A minibinder against archaeal transcription factor E

The target is transcription factor E from Archaea: MVDLNDPVIKGYFINLVGEEGFKVVEKMPEGEVTDEKIAEVTGVLLNIVRRTLFILYENRLAVYRRVRDTDSGWLTYLWRLDLGNL

The starting minibinder is: SRRRRRKRVLRAFARELKEFAARGLTDVAVDYAFIQHADELEPEDYRRINKQIAKSDEPEAAIRLIERLLAQ

Backbone model:
């Protein structure tokens, strides 16, 4: 259980992903979501969302999985936070 | 021009694939590069690369495809 209001935790994330990236961590929807949905919900620019997600992934704080639409063949990437490693 | 922009995008894609894989994140390198460049790809390039990624997540396979696309 991670408290994002804790100044130490907040400082860690701001140093890692910046203030805009912290909005992603703070406002990310529950469950598995696309980067486009994250940008929509958080109000953070999509490029910043994508950079933030991969920084989090590199630090084992986010994971993703691929989903293929069998009819169209298109890949979609679904993201979720994995903050148990803090 | 559109052709110069297309080749610039494909080269950037291949470069990021190689760089990310070299950092030891080979299982994610293809996904990272594709997500970073997907909205800049010409539709035909997007289709071919998406199909390749669906078949294999190995960065070398995607790099070979991109190099073939650049040669066209």
């Amino acid at each position: 259980m991670v408290d994002l209001n804790d100044p130490v935790i907040k400082g860690y994330f701001i140093n890692l992903v910046g203030e805009e990236g912290f909005k992603v961590v703070e406002k990310m929807p529950e469950g598995e979501v696309t980067d486009e949905k994250i940008a929509e919900v958080t109000g953070v620019l999509l490029n910043i969302v994508r950079r933030t997600l991969f920084i989090l992934y590199e630090n084992r704080l986010a994971v993703y999985r691929r989903v293929r639409d069998t009819d169209s063949g298109w890949l979609t990437y679904l993201w979720r936070l994995d903050l148990g490693n803090l | 021009s559109r052709r110069r922009r297309r080749k610039r995008v494909l080269r950037a894609f291949a470069r990021e694939l190689k760089e990310f894989a070299a950092r030891g994140l080979t299982d994610v390198a293809v996904d990272y590069a594709f997500i970073q460049h997907a909205d800049e790809l010409e539709p035909e390039d997007y289709r071919r690369i998406n199909k390749q990624i669906a078949k294999s997540d190995e960065p070398e396979a995607a790099i070979r495809l991109i190099e073939r696309l650049l040669a066209q």

The structures and binding effects described here all come from computational prediction rather than measurement.

The first variant makes the swap D31->E in helix 2 of the starting binder, and predicted affinity decreases sharply. The aspartate hydrogen-bonds to target Y64 and Y77 and forms a salt bridge with target R66, whereas with glutamate the binder cannot be placed reliably. Since the charge is unchanged, the extra methylene probably spoils the fit. The starting design remains the parent, the best design so far.

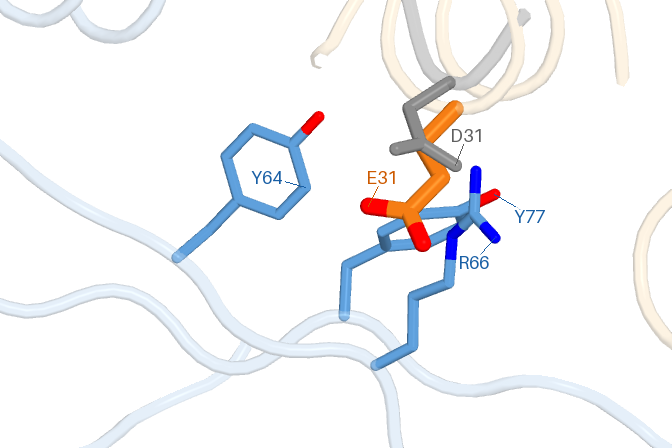
D31->E laid onto the parent's pose, with the old side chain gray, the new one orange, and target Y64, R66 and Y77 blue. The close-ups each come from a single predicted structure, whose polar contacts are dashed; the text counts only contacts that most of the models share.

In helix 3, A54->G is predicted to improve binding greatly. The backbone hydrogen bond to target R68 survives, but the binder shifts. Binder Y32 now lies against target Y57 and hydrogen-bonds to target E58, and binder I35 reaches target Y64. In exchange, binder V28 leaves target Y57, and the hydrogen bonds from binder D31 to target Y64 and from the I35 backbone to target R50 are lost. Removing the methyl may let the helices settle into a better position. This variant becomes the parent.

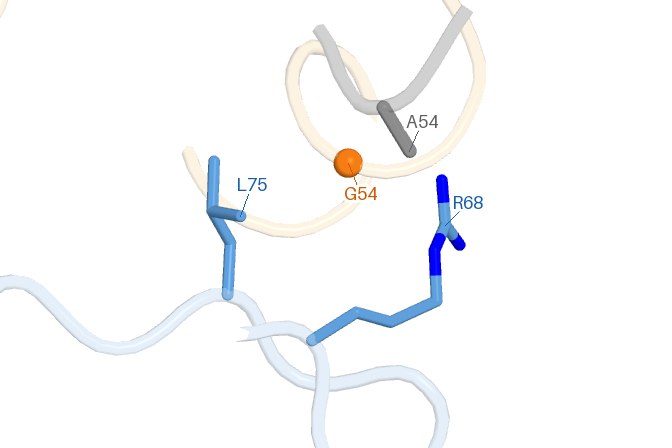
A54->G beside target R68 and L75.

Y46->H, also in helix 3, is computed to be strongly unfavorable. Tyrosine rests against target R50 and W74, while the smaller histidine keeps only W74. The binder slips back toward its starting arrangement, giving up the new contacts of its Y32 and I35. The larger ring may be needed to brace the parent's pose.

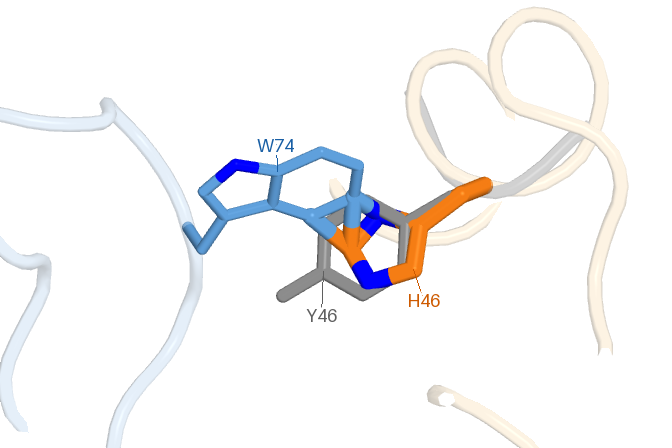
Y46->H near target W74, with the parent laid onto the new pose.

The helix 2 swap Q36->T is expected to reduce affinity. Both residues touch target F54, but contacts disappear elsewhere: binder D31 with target Y64, binder A38 with target R50, and the backbone hydrogen bond from binder D39 to target N47. Threonine is beta-branched and less comfortable in a helix, which could disturb these neighbors.

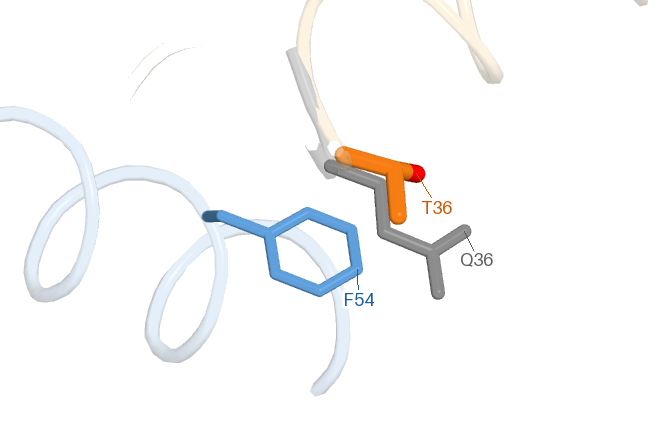
Q36->T next to target F54.

With N50->A in helix 3, predicted affinity decreases steeply. Asparagine lies against target W74 and L75 and hydrogen-bonds to the L75 backbone; alanine retains only a nonpolar contact with L75. The pose shifts, and binder Y32 and I35 again lose their new partners. The amide probably helps fix helix 3 against the target strand.

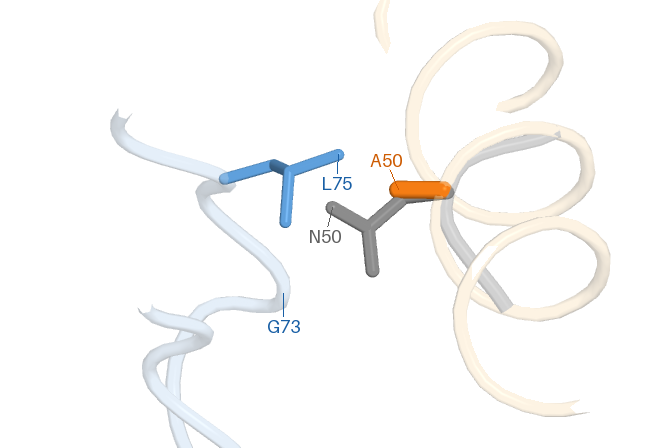
N50->A with target G73 and L75, the parent laid onto the new pose.

Y46->L, in the same helix, is predicted to impair binding severely. Like histidine, leucine keeps target W74 but loses target R50, and the binder moves so that its Y32 leaves target Y57 and E58. Neither a small ring nor an aliphatic side chain seems able to span both target residues as tyrosine does.

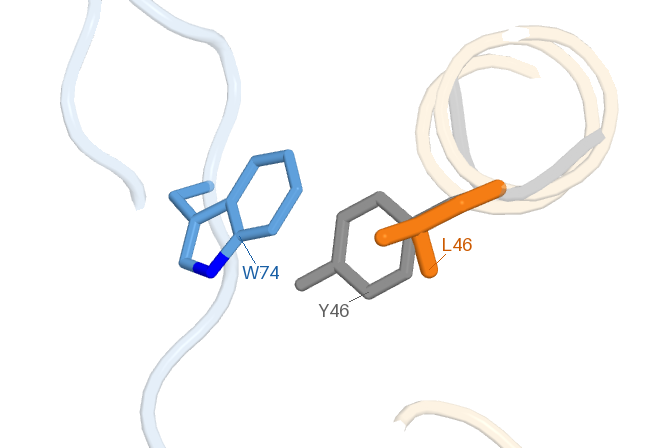
Y46->L beside target W74, with the parent laid onto the new pose.

In helix 2, D39->G is expected to enhance affinity. Aspartate sits against target N47, R50 and R51, with a backbone hydrogen bond to N47. Glycine only grazes these residues, and binder D31 also loses contact with target Y64. The contacts do not explain the gain, though a side chain here may be crowded or costly to desolvate. This variant, carrying G54 and G39, is the new parent.

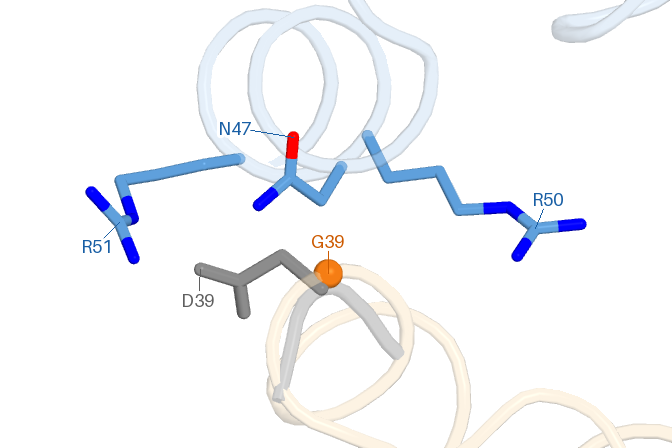
D39->G among target N47, R50 and R51.

Y32->R in helix 2 leaves predicted affinity about the same. Arginine stays against target F54, gives up target Y57, and replaces the hydrogen bond to target E58 with a salt bridge. The charge pair plausibly offsets the lost aromatic contact. The parent keeps its tyrosine.

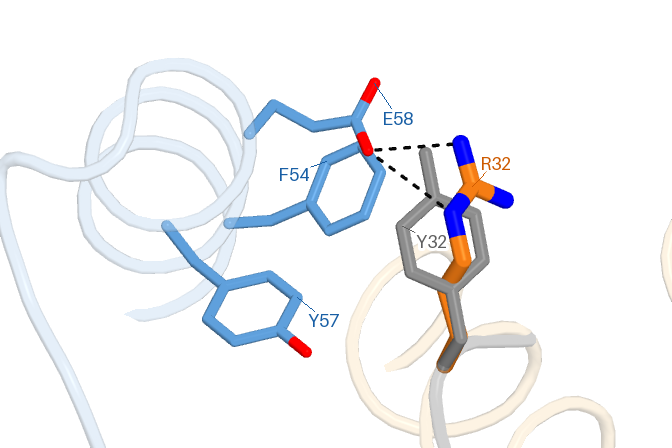
Y32->R with target F54, Y57 and E58.

G39->Q, in helix 2, is predicted to be very harmful. Where glycine lightly brushes target N47, R50 and R51, glutamine brushes only R50. Both side chains tried here fare worse than glycine, which suggests that there is little useful room beside this target helix.

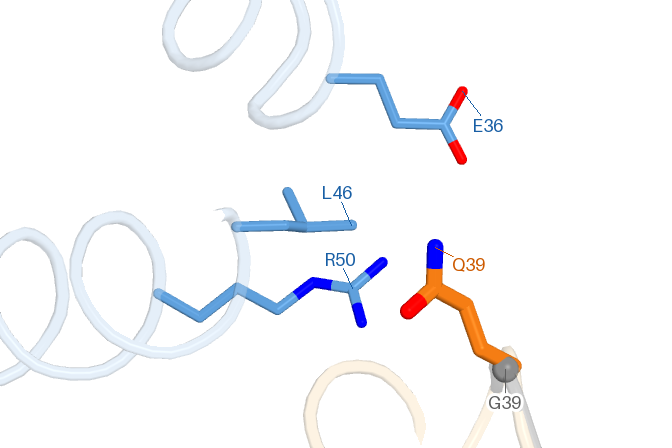
G39->Q with target E36, L46 and R50, the parent laid onto the new pose.

The swap F34->K in helix 2 is expected to reduce affinity greatly. Phenylalanine leans on target Y77, and the lysine variant has no dependable docked structure. A flexible, charged chain is probably a poor substitute for that contact between rings.

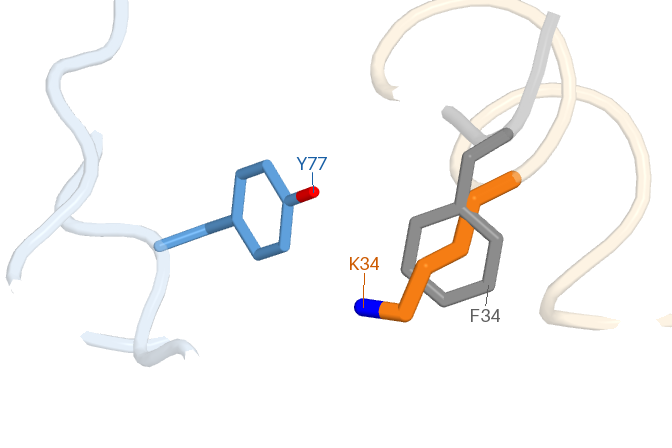
F34->K next to target Y77.

D31->L, a turn earlier, is computed to be highly unfavorable. In this parent, aspartate forms a salt bridge with target R66 and a hydrogen bond with target Y77. Leucine is similar in shape but can make neither, which may be why its binding mode is left uncertain.

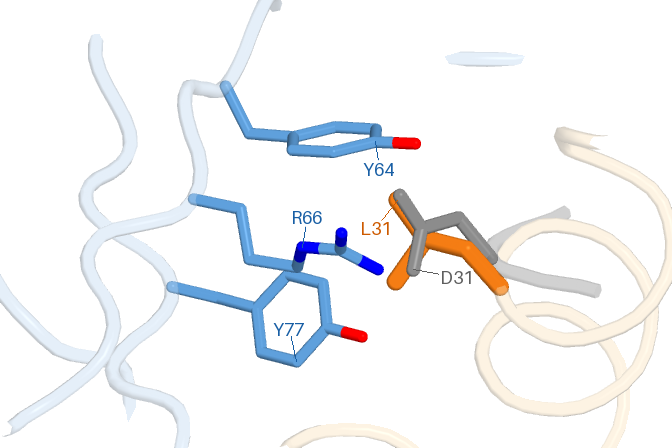
D31->L laid onto the parent's pose, with target Y64, R66 and Y77.

In a binder loop, D57->E is predicted to be harmless, with no clear gain. The longer glutamate keeps the salt bridge to target R66 and adds one to target R68. Salt bridges on a loop often contribute little because water competes for the charges, and that may apply here. The swap is not carried forward.

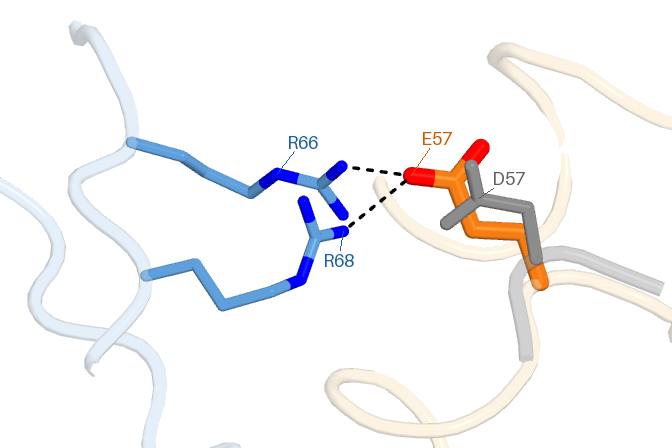
D57->E alongside target R66 and R68.

Predicted affinity decreases drastically with I35->P in helix 2. Isoleucine nestles among target F54, Y57, Y64, Y77 and W79, while the proline variant cannot be docked with any certainty. Proline lacks both the reach of isoleucine and a backbone amide hydrogen, so it probably leaves this aromatic pocket underfilled and distorts the helix too.

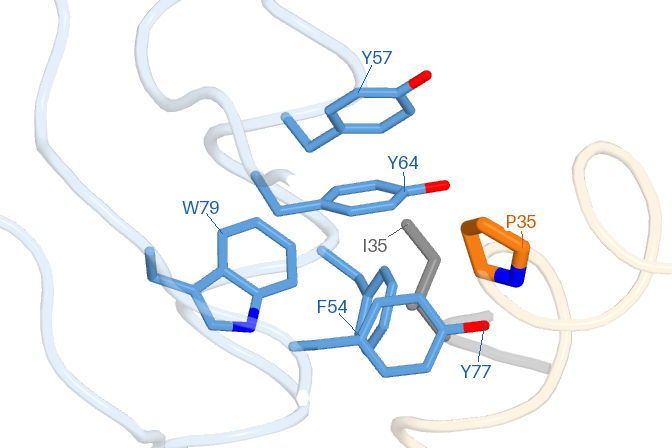
I35->P amid target F54, Y57, Y64, Y77 and W79.

D31->W, in the same helix, is predicted to impair binding badly. Aspartate's links to target R66 and Y77 give way to a complex too uncertain to interpret. The bulky indole is likely too large for a site that does not even accommodate glutamate.

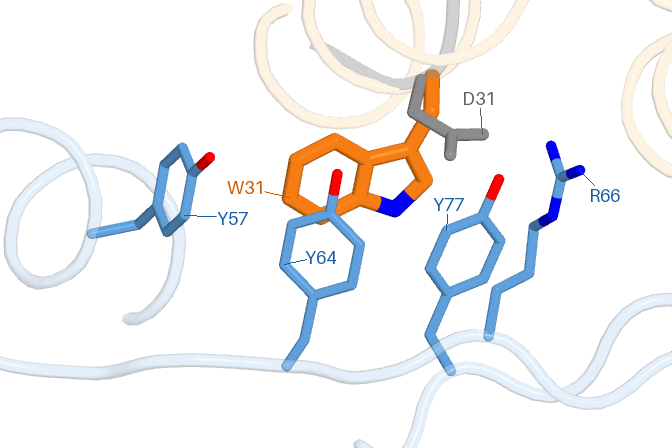
D31->W laid onto the parent's pose, with target Y57, Y64, R66 and Y77.

Q36->F in helix 2 is computed to be unfavorable. Phenylalanine meets target F54 just as glutamine does, so the contacts offer no explanation. Taken with threonine, the result may reflect a preference for a flexible polar side chain at the rim of the aromatic patch.

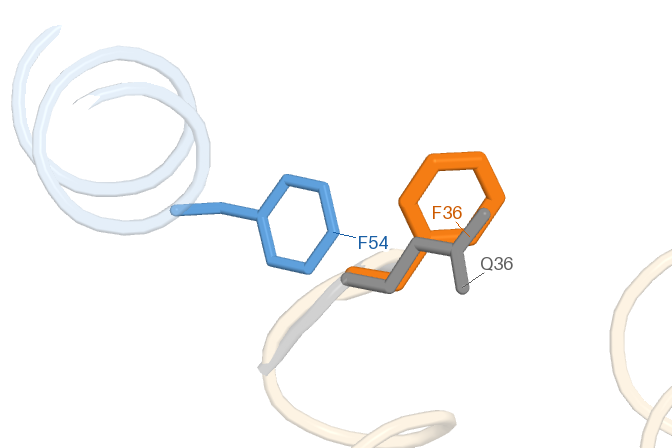
Q36->F beside target F54.

The helix 2 swap F34->P is predicted to be severely harmful. It removes the ring that rests on target Y77, and no trustworthy placement of the binder emerges. As with lysine, losing the aromatic contact may be enough, and proline probably adds strain to the helix.

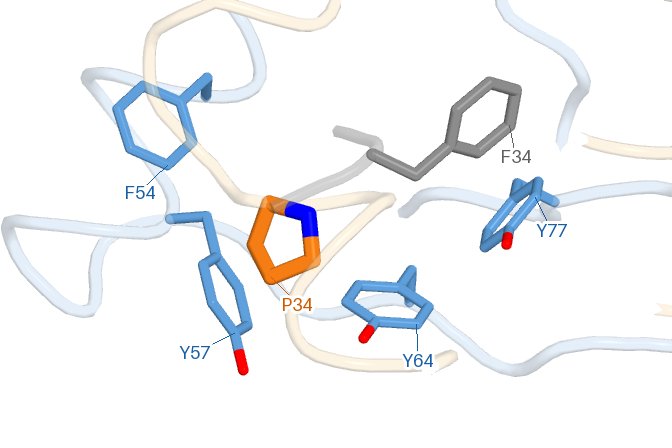
F34->P laid onto the parent's pose, with target F54, Y57, Y64 and Y77.

With D31->N in helix 2, affinity is expected to stay essentially unchanged. Asparagine loses the salt bridge to target R66, as does binder D57, but it touches and hydrogen-bonds to target Y64, R66 and Y77. Set against glutamate, leucine and tryptophan, this suggests that a short polar side chain matters more than a negative charge. The parent keeps aspartate.

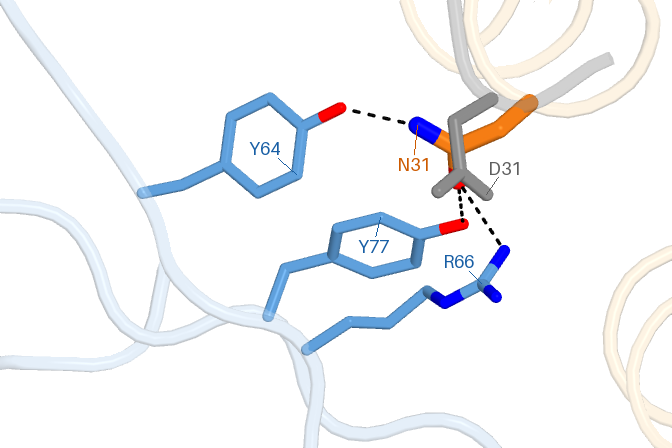
D31->N with target Y64, R66 and Y77.

The best design overall carries A54->G and D39->G, has a confidently modelled interface, and is predicted to bind far better than the start: SRRRRRKRVLRAFARELKEFAARGLTDVAVDYAFIQHAGELEPEDYRRINKQIGKSDEPEAAIRLIERLLAQ

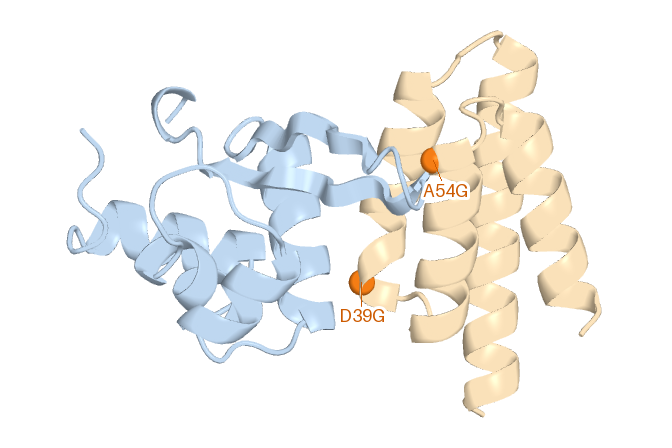
The final complex, with the target pale blue, the binder pale orange, and the A54->G and D39->G sites as orange spheres.

The predictions favor a binder that lays helix 2 across the target's aromatic patch. Binder I35 supplies the hydrophobic center among target F54, Y57, Y64, Y77 and W79, and binder F34 sets a ring against target Y77. Binder position 31 calls for a short polar residue, aspartate or asparagine, facing target R66 and Y77. Position 32 takes tyrosine or arginine, either of which covers target F54 while reaching target E58, and glutamine is the best of those tried at 36. On helix 3, the models favor Y46 spanning target R50 and W74, and N50 bonding to the backbone of target L75. Either acidic residue serves at loop position 57.

Glycine is preferred at binder positions 39 and 54, where removing a side chain is predicted to be helpful. The changes to avoid, by these predictions, are proline in the contact stretch of helix 2, lysine at 34, longer or nonpolar residues at 31, smaller residues at 46, loss of the amide at 50, and added bulk at 39.